Side-chain swaps in a nanobody against a Chitinophagaceae lipocalin

A tryptophan is the most distinctive residue of this site, set on a β-strand among a mix of aliphatic, aromatic and charged side chains. It belongs to the target, a lipocalin family protein from Chitinophagaceae, and the binder is a 116-residue nanobody.

Target sequence: MKKMILSMVAFAALVYSCSKDDDKDSTNELIVGKWSMESQYRNVVTNNVGKRDTTKFPAGIQTWEFTSNGKAYIYVMTAGGAARDTGDYSISGSNVIIKQKALADTFKLVTISSSSLQAYKKLISSSTKYTEYWFNYKKQ

Starting nanobody: QVQLVESGGGLVQPGGRLRLSCAASGFTLSSYLMQWYRQSPGTERELVAAIQPDSGSTDYGDSVKGRFTISRDNAKTTVYLEMNSLKPEDTATYYCSAFKRAMLYWGRGTQVTVSS

Here is the predicted structure of the unmutated complex.
């Protein structure tokens, strides 16, 4: 019983430490690489009534690239090839913050794994209107 | 908030013309990459045309090059797609999109049907 309890405490401590520290550190490690946008869910809310849609995108429509040294590259498909914007990024809790010059965009990382990422953003239009986005990415 | 509302779709005969409009609000039009995409049921969205921020340089998909023209009117905050010499293969829902700063925004689309 004490041997099993010690093993459970050690396992629980590793799990909690890994979950707490690894969630933050794992996000910093997991996010590094290229992420291809596959789809989005959109919910447009007017007077508390939501209209939802789902859009699936062709490969290469949009790509996020995050480097280990804090650079962010954003690619979008054009007829002449991919156009690229450049910025910096940081992780704060479950959020990724992408900065381009003096402007920043914050996305909540709803999920992130070695192969997929879902980012959330809410845009408020008025006291009665807002739009929610869930962007679904797959790692390249 | 960015909003995009497409209009100007409809039924047209082969060889006909249409002009699509994308009314934009909530942003400075010339600072965004503006694009038109189209999609038929069961297919992926296809890039039709793009107009670059600031410079206004344009690009087109191979299937529409020479027939379609994208333009913008910053004073009216509107992007246009002039479609000439329409073919049945151009039948699709046409979507306006805006890209800047890691965000890709879409309208709900307007239907174009090319049929006799």
């Amino acid at each position: 019983m004490k041997k099993m309890i010690l093993s459970m405490v050690a396992f629980a401590a590793l799990v909690y430490s890994c979950s707490k520290d690894d969630d933050k550190d794992s996000t910093n490690e997991l996010i590094v690489g290229k992420w291809s946008m596959e789809s989005q869910y959109r919910n447009v809310v007017t007077n508390n009534v939501g209209k939802r849609d789902t859009t699936k995108f062709p490969a290469g429509i949009q790509t996020w690239e995050f480097t280990s040294n804090g650079k962010a590259y954003i690619y979008v498909m054009t007829a002449g090839g991919a156009a690229r914007d450049t910025g910096d990024y940081s992780i704060s809790g479950s959020n990724v913050i992408i900065k381009q010059k003096a402007l920043a965009d914050t996305f909540k990382l709803v999920t992130i794994s070695s192969s997929s990422l879902q980012a959330y953003k809410k845009l408020i239009s008025s006291s009665t209107k807002y739009t929610e986005y869930w962007f679904n990415y797959k790692k390249q | 908030q960015v909003q995009l509302v497409e209009s100007g779709g409809g039924l047209v005969q082969p060889g006909g013309r249409l002009r699509l409009s994308c009314a934009a609000s909530g942003f400075t039009l010339s600072s965004y990459l503006m694009q038109w995409y189209r999609q038929s049921p069961g297919t992926e969205r296809e890039l039709v045309a793009a107009i670059q921020p600031d410079s206004g340089s344009t690009d087109y998909g191979d299937s529409v090059k020479g027939r379609f023209t994208i333009s913008r009117d910053n004073a009216k905050t509107t992007v246009y797609l002039e479609m000439n010499s329409l073919k049945p293969e151009d039948t699709a829902t046409y979507y306006c999109s805006a890209f800047k700063r890691a965000m890709l925004y879409w309208g709900r689309g307007t239907q174009v049907t090319v049929s006799s």

All structures here are computed, and each verdict on binding comes from scoring a predicted interface, with nothing measured. Numbering is sequential along each chain and follows no antibody scheme.

In the starting model, the nanobody's CDR3 lies across the target's strands, with Ala102 against that tryptophan, target Trp64. The framework also takes part: Tyr37 and Trp106 meet target Ile61, and Leu47 rests on target Thr78 and Ala79. Each design makes one swap in the running best, which at first is this starting nanobody.

1. F99M gives a poorer predicted binder than the start. Phe99, in CDR3, lies against target Ile74 and Val76, two branched hydrophobic side chains on one strand. With methionine the nanobody cannot be placed reliably, so there are no new contacts to compare. Methionine is hydrophobic but flexible, and the patch may prefer a rigid, flat ring. The start remains the running best.

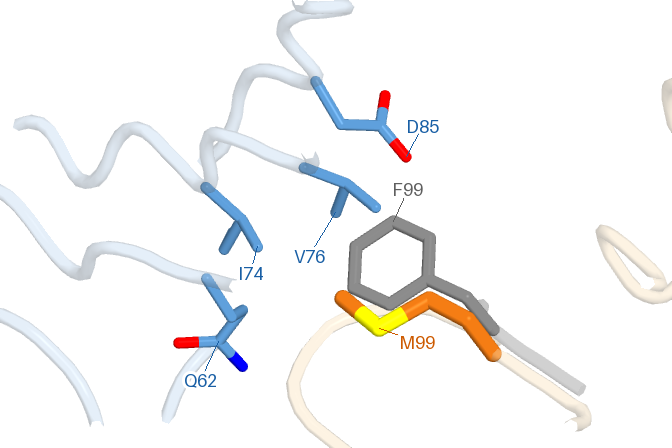
F99M beside target Gln62, Ile74, Val76 and Asp85, with the old side chain in gray, the new one in orange and target residues in blue. Throughout, dashed lines are the polar contacts of just the one model drawn; the description keeps to bonds found in a majority of the models.

2. F99W scores above the start. Tryptophan keeps the contacts with target Ile74 and Val76 and extends to Ala83 and Asp85, so the larger ring probably helps by covering more of the sheet. Elsewhere, nanobody Leu33 and Gln35 come against target Thr78, and Gln35 gains a hydrogen bond to the backbone of target Ala79, while nanobody Glu44 leaves target Pro58. Trp99 is carried forward.

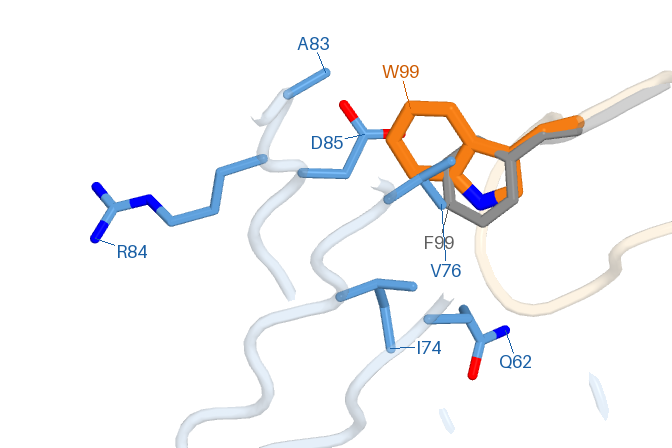
F99W with target Ile74, Val76, Ala83, Arg84 and Asp85.

3. R101L, also in CDR3, is superior to the running best by the score. Arg101 forms a salt bridge with target Asp105 and lies along Gln100 and Leu103. Leucine gives up the bridge but keeps the other two neighbors, adds target Ile98 and Lys99, and makes a backbone hydrogen bond to Asp85. Among several shifts elsewhere, Trp99 reaches target Arg84 and Ala102 loses a backbone hydrogen bond to target Gln100. A compact nonpolar fit seems to be worth more here than the charge pair. Leu101 joins Trp99 in the running best.

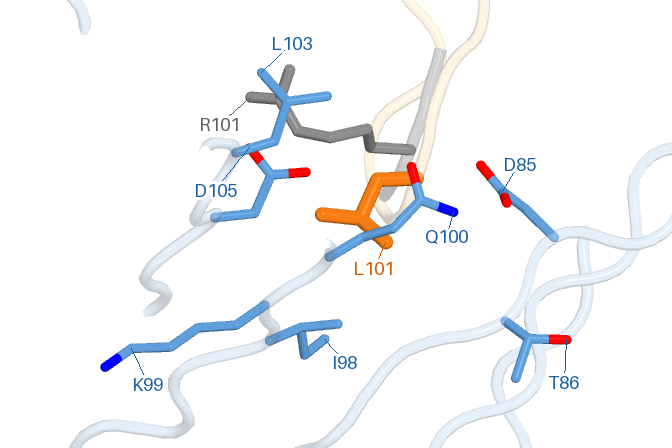
R101L among target Asp85, Ile98, Lys99, Gln100, Leu103 and Asp105.

4. With K100R, the design scores far below the running best. Both side chains are positive, and both touch target Leu103 from this CDR3 position. Nanobody Leu101 picks up target Asp105, while nanobody Gln35 loses its packing against target Thr78. These small differences do not explain so large a drop. Lys100 stays.

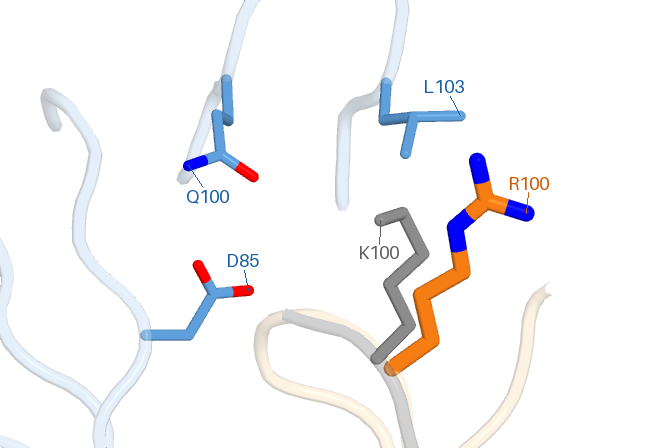
K100R near target Asp85, Gln100 and Leu103.

5. Y105Q makes a much poorer predicted binder. The Tyr105 ring, at the end of CDR3, rests on target Leu123, whereas glutamine only grazes Leu123 and Tyr133. The effect spreads, as Trp99 loses target Ala83, Arg84 and Asp85. A plausible reading is that tyrosine both covers a hydrophobic spot and helps seat the rest of the loop, which a slimmer polar side chain cannot do. Tyr105 is retained.

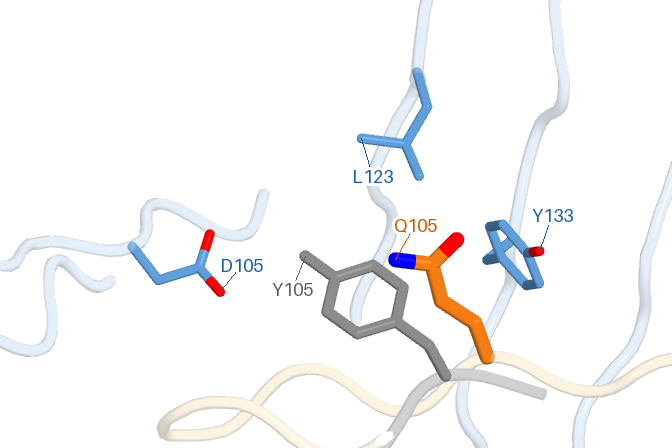
Y105Q alongside target Asp105, Leu123 and Tyr133.

6. A50I, in CDR2, is far inferior by the score. Ala50 sits just within reach of Thr78 and Ala79 in a target loop. The isoleucine design yields no trustworthy placement of the nanobody. Three extra carbons may be more than this space can take, though there are no contacts to confirm it. The swap is dropped.

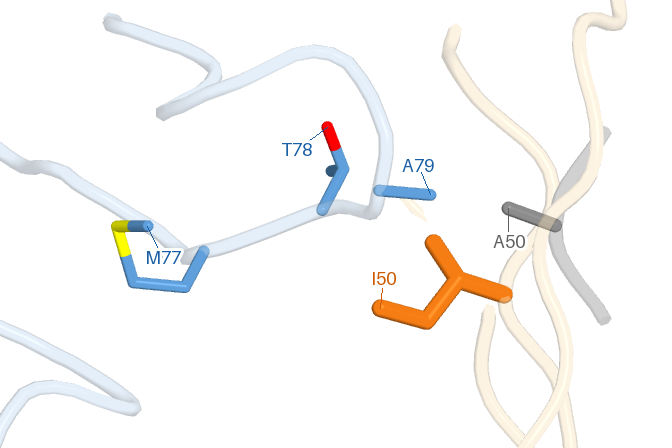
A50I next to target Met77, Thr78 and Ala79.

7. W99F, which restores the original ring with Leu101 now present, scores far below the running best. Trp99 spans target Ile74, Val76, Ala83, Arg84 and Asp85. With phenylalanine the nanobody is modelled in a different pose, and residue 99 lands on target Lys121, Leu123, Tyr133 and Phe135. The larger ring thus appears to help hold the binding arrangement, and a new set of hydrophobic neighbors need not mean a better interface. Trp99 stays.

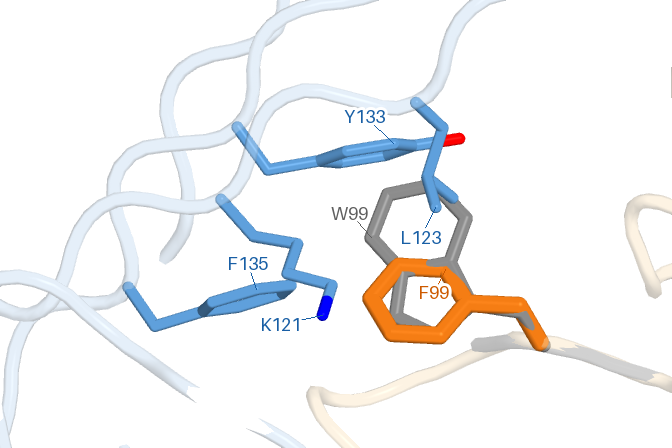
W99F with target Lys121, Leu123, Tyr133 and Phe135, the old binder superimposed on the new pose.

8. A102S produces a far poorer predicted binder. Ala102, in the middle of CDR3, nestles among target Trp64, Ile98, Asp105 and Phe107, and its backbone hydrogen-bonds to Gln62, Trp64 and Asp105. With serine, the prediction settles on no dependable complex. The added hydroxyl is probably costly to bury in these largely nonpolar surroundings. Alanine is kept.

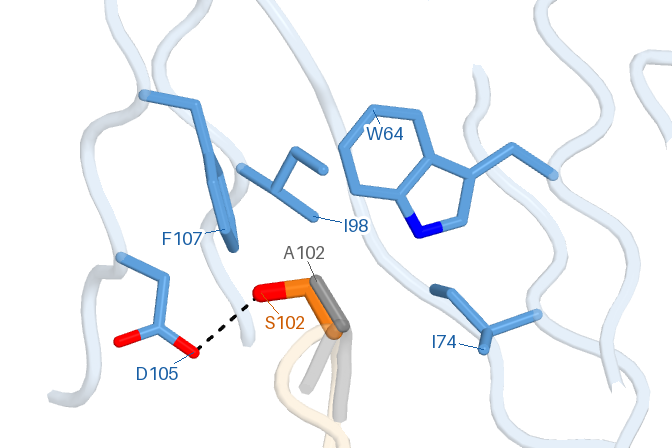
A102S amid target Trp64, Ile74, Ile98, Asp105 and Phe107.

9. A50V gives a better predicted binder than the running best. Where alanine only brushes the target loop, valine makes real contact with Thr78, and no other contact changes. Taken with design 6, this suggests a small gap that valine fills and that isoleucine, only one carbon larger, overfills. The running best now carries Val50, Trp99 and Leu101.

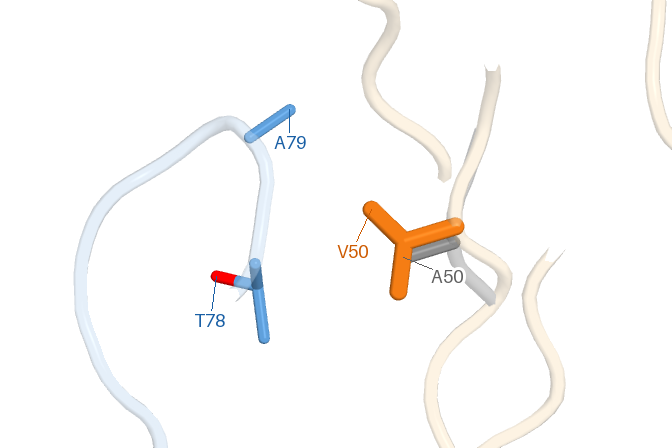
A50V facing target Thr78 and Ala79.

10. By the score, Q35S is greatly inferior to the running best. Gln35, in CDR1, hydrogen-bonds to the backbone of target Met77. The serine design has no reliable docked position to inspect. Serine can also form hydrogen bonds, but it is probably too short to reach that backbone. Gln35 remains.

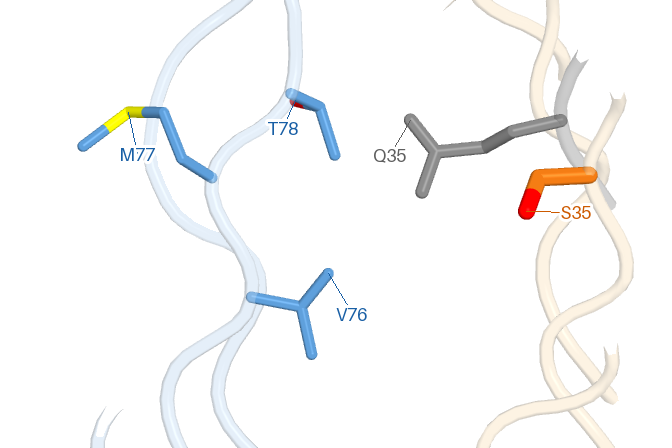
Q35S by target Val76, Met77 and Thr78.

11. L101H scores far below the running best. Leu101 fits against target Ile98, Lys99, Gln100 and Leu103, with its backbone bonded to Asp85. Histidine leaves the placement of the nanobody uncertain. Its flat, polar ring presumably matches the aliphatic surfaces of Ile98 and Leu103 less well than a branched hydrocarbon does. Leucine keeps its place.

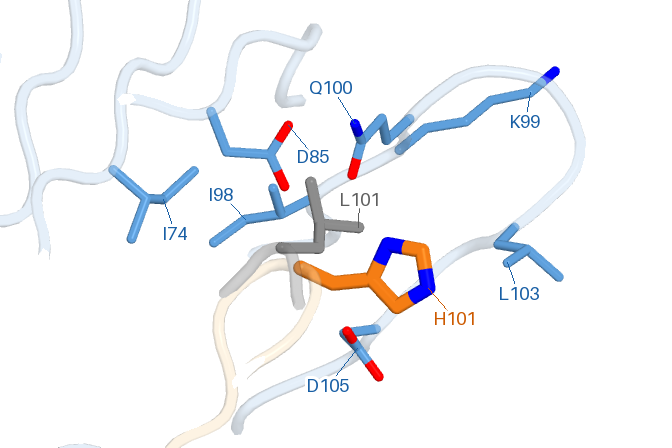
L101H surrounded by target Asp85, Ile98, Lys99, Gln100 and Leu103.

12. A102S, this time with Val50 present, is again a much poorer predicted binder. In the running best, alanine sits against target Ile98, Asp105 and Phe107 and has the same backbone hydrogen bonds as before. Serine once more gives no credible complex, so the improvement in CDR2 does not rescue this swap. Ala102 stays.

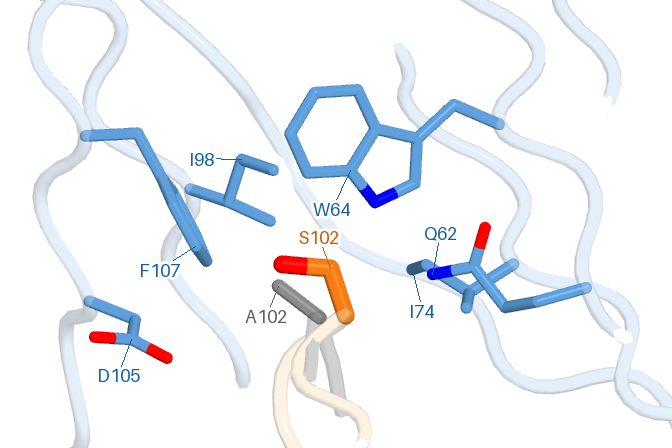
A102S with target Gln62, Trp64, Ile98, Asp105 and Phe107.

13. L101R, a return to the starting residue, is far inferior by the score. Arginine recovers the salt bridge to target Asp105 and still touches Gln100 and Leu103, but it loses Ile98, Lys99 and the backbone bond to Asp85. Its neighbors lose contacts too: Trp99 parts from target Arg84, Lys100 parts from target Leu103, and the Ala102 backbone no longer bonds to target Asp105. As in design 3, the salt bridge seems not to repay the lost fit. Leu101 is retained.

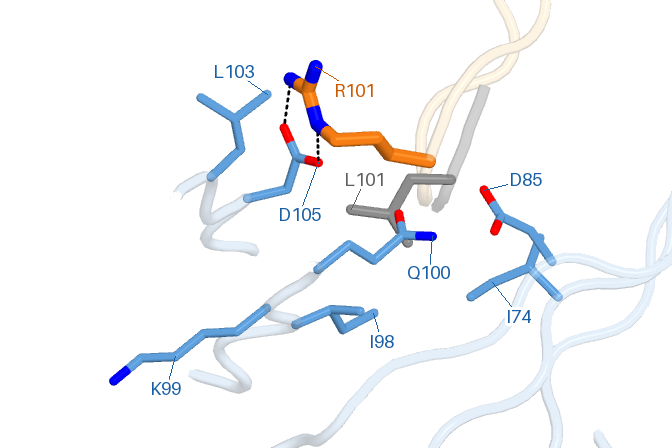
L101R near target Asp85, Ile98, Lys99, Gln100, Leu103 and Asp105.

14. With A102M, the nanobody scores far below the running best. Methionine reaches to target Trp64, Phe66, Ala72, Tyr73 and Ile74 while keeping Ile98. However, it leaves target Asp105 and Phe107, and of its backbone hydrogen bonds only the one to Trp64 survives. Nanobody Gln35 also loses its bond to target Met77, and Gln1 and Trp99 lose target Ile124 and Arg84, respectively. The long side chain seems to find room only by displacing the nanobody from its other contacts. The swap is not kept.

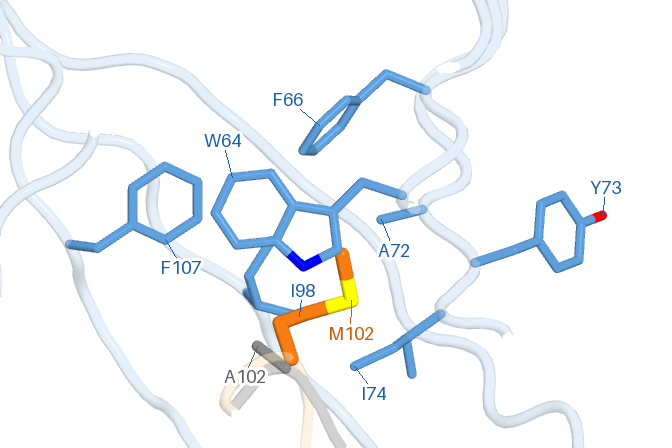
A102M among target Trp64, Phe66, Ala72, Tyr73, Ile74 and Ile98.

15. W99V makes a far poorer predicted binder. Tryptophan bridges from target Ile74 and Val76 across to Ala83, Arg84 and Asp85, while the valine design cannot be positioned with any certainty. Valine is likely too small to span this surface, in line with methionine and phenylalanine also falling short. The running best is unchanged.

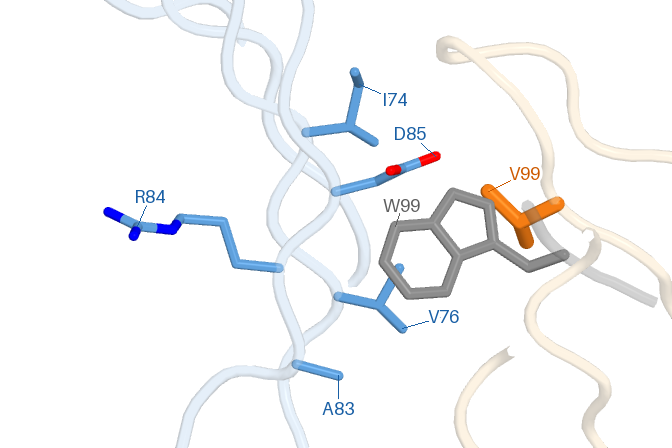
W99V against target Ile74, Val76, Ala83, Arg84 and Asp85.

The best overall is design 9, which combines A50V, F99W and R101L. It scores far above the start, and its interface is predicted with confidence.

Final nanobody: QVQLVESGGGLVQPGGRLRLSCAASGFTLSSYLMQWYRQSPGTERELVAVIQPDSGSTDYGDSVKGRFTISRDNAKTTVYLEMNSLKPEDTATYYCSAWKLAMLYWGRGTQVTVSS

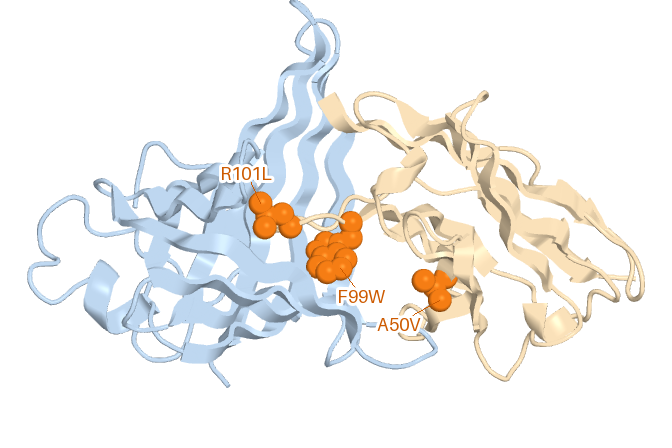
The whole final complex, with the target in pale blue, the nanobody in pale orange and the side chains that differ from the start as orange spheres.

Against this target, the predictions favor a largely hydrophobic CDR3 whose backbone lies close enough to hydrogen-bond to the strands. Position 99 does best with tryptophan, spread over target Ile74, Val76 and Ala83 through Asp85. Position 101 prefers leucine against target Ile98 and Leu103. Position 102 favors small, nonpolar alanine, and position 105 a tyrosine ring on target Leu123. Lysine is preferred to arginine at 100, for reasons the contacts leave open.

Outside CDR3, the models favor glutamine at 35 to reach the backbone of target Met77, and valine at 50 to meet target Thr78. Other nanobody residues also carry the final interface, although no swap tests them. Met103 lies among target Phe107, Lys121, Tyr133 and Phe135, Trp106 covers target Phe57 and Ile61, and Arg108 pairs with target Asp53.

The predictions argue against shrinking residue 99, putting a polar or charged side chain at 101, adding a hydroxyl or bulk at 102, removing the ring at 105, shortening 35, or going from valine up to isoleucine at 50. In these models, a new salt bridge or a longer reach does not pay when it costs the loop its close fit and backbone hydrogen bonds.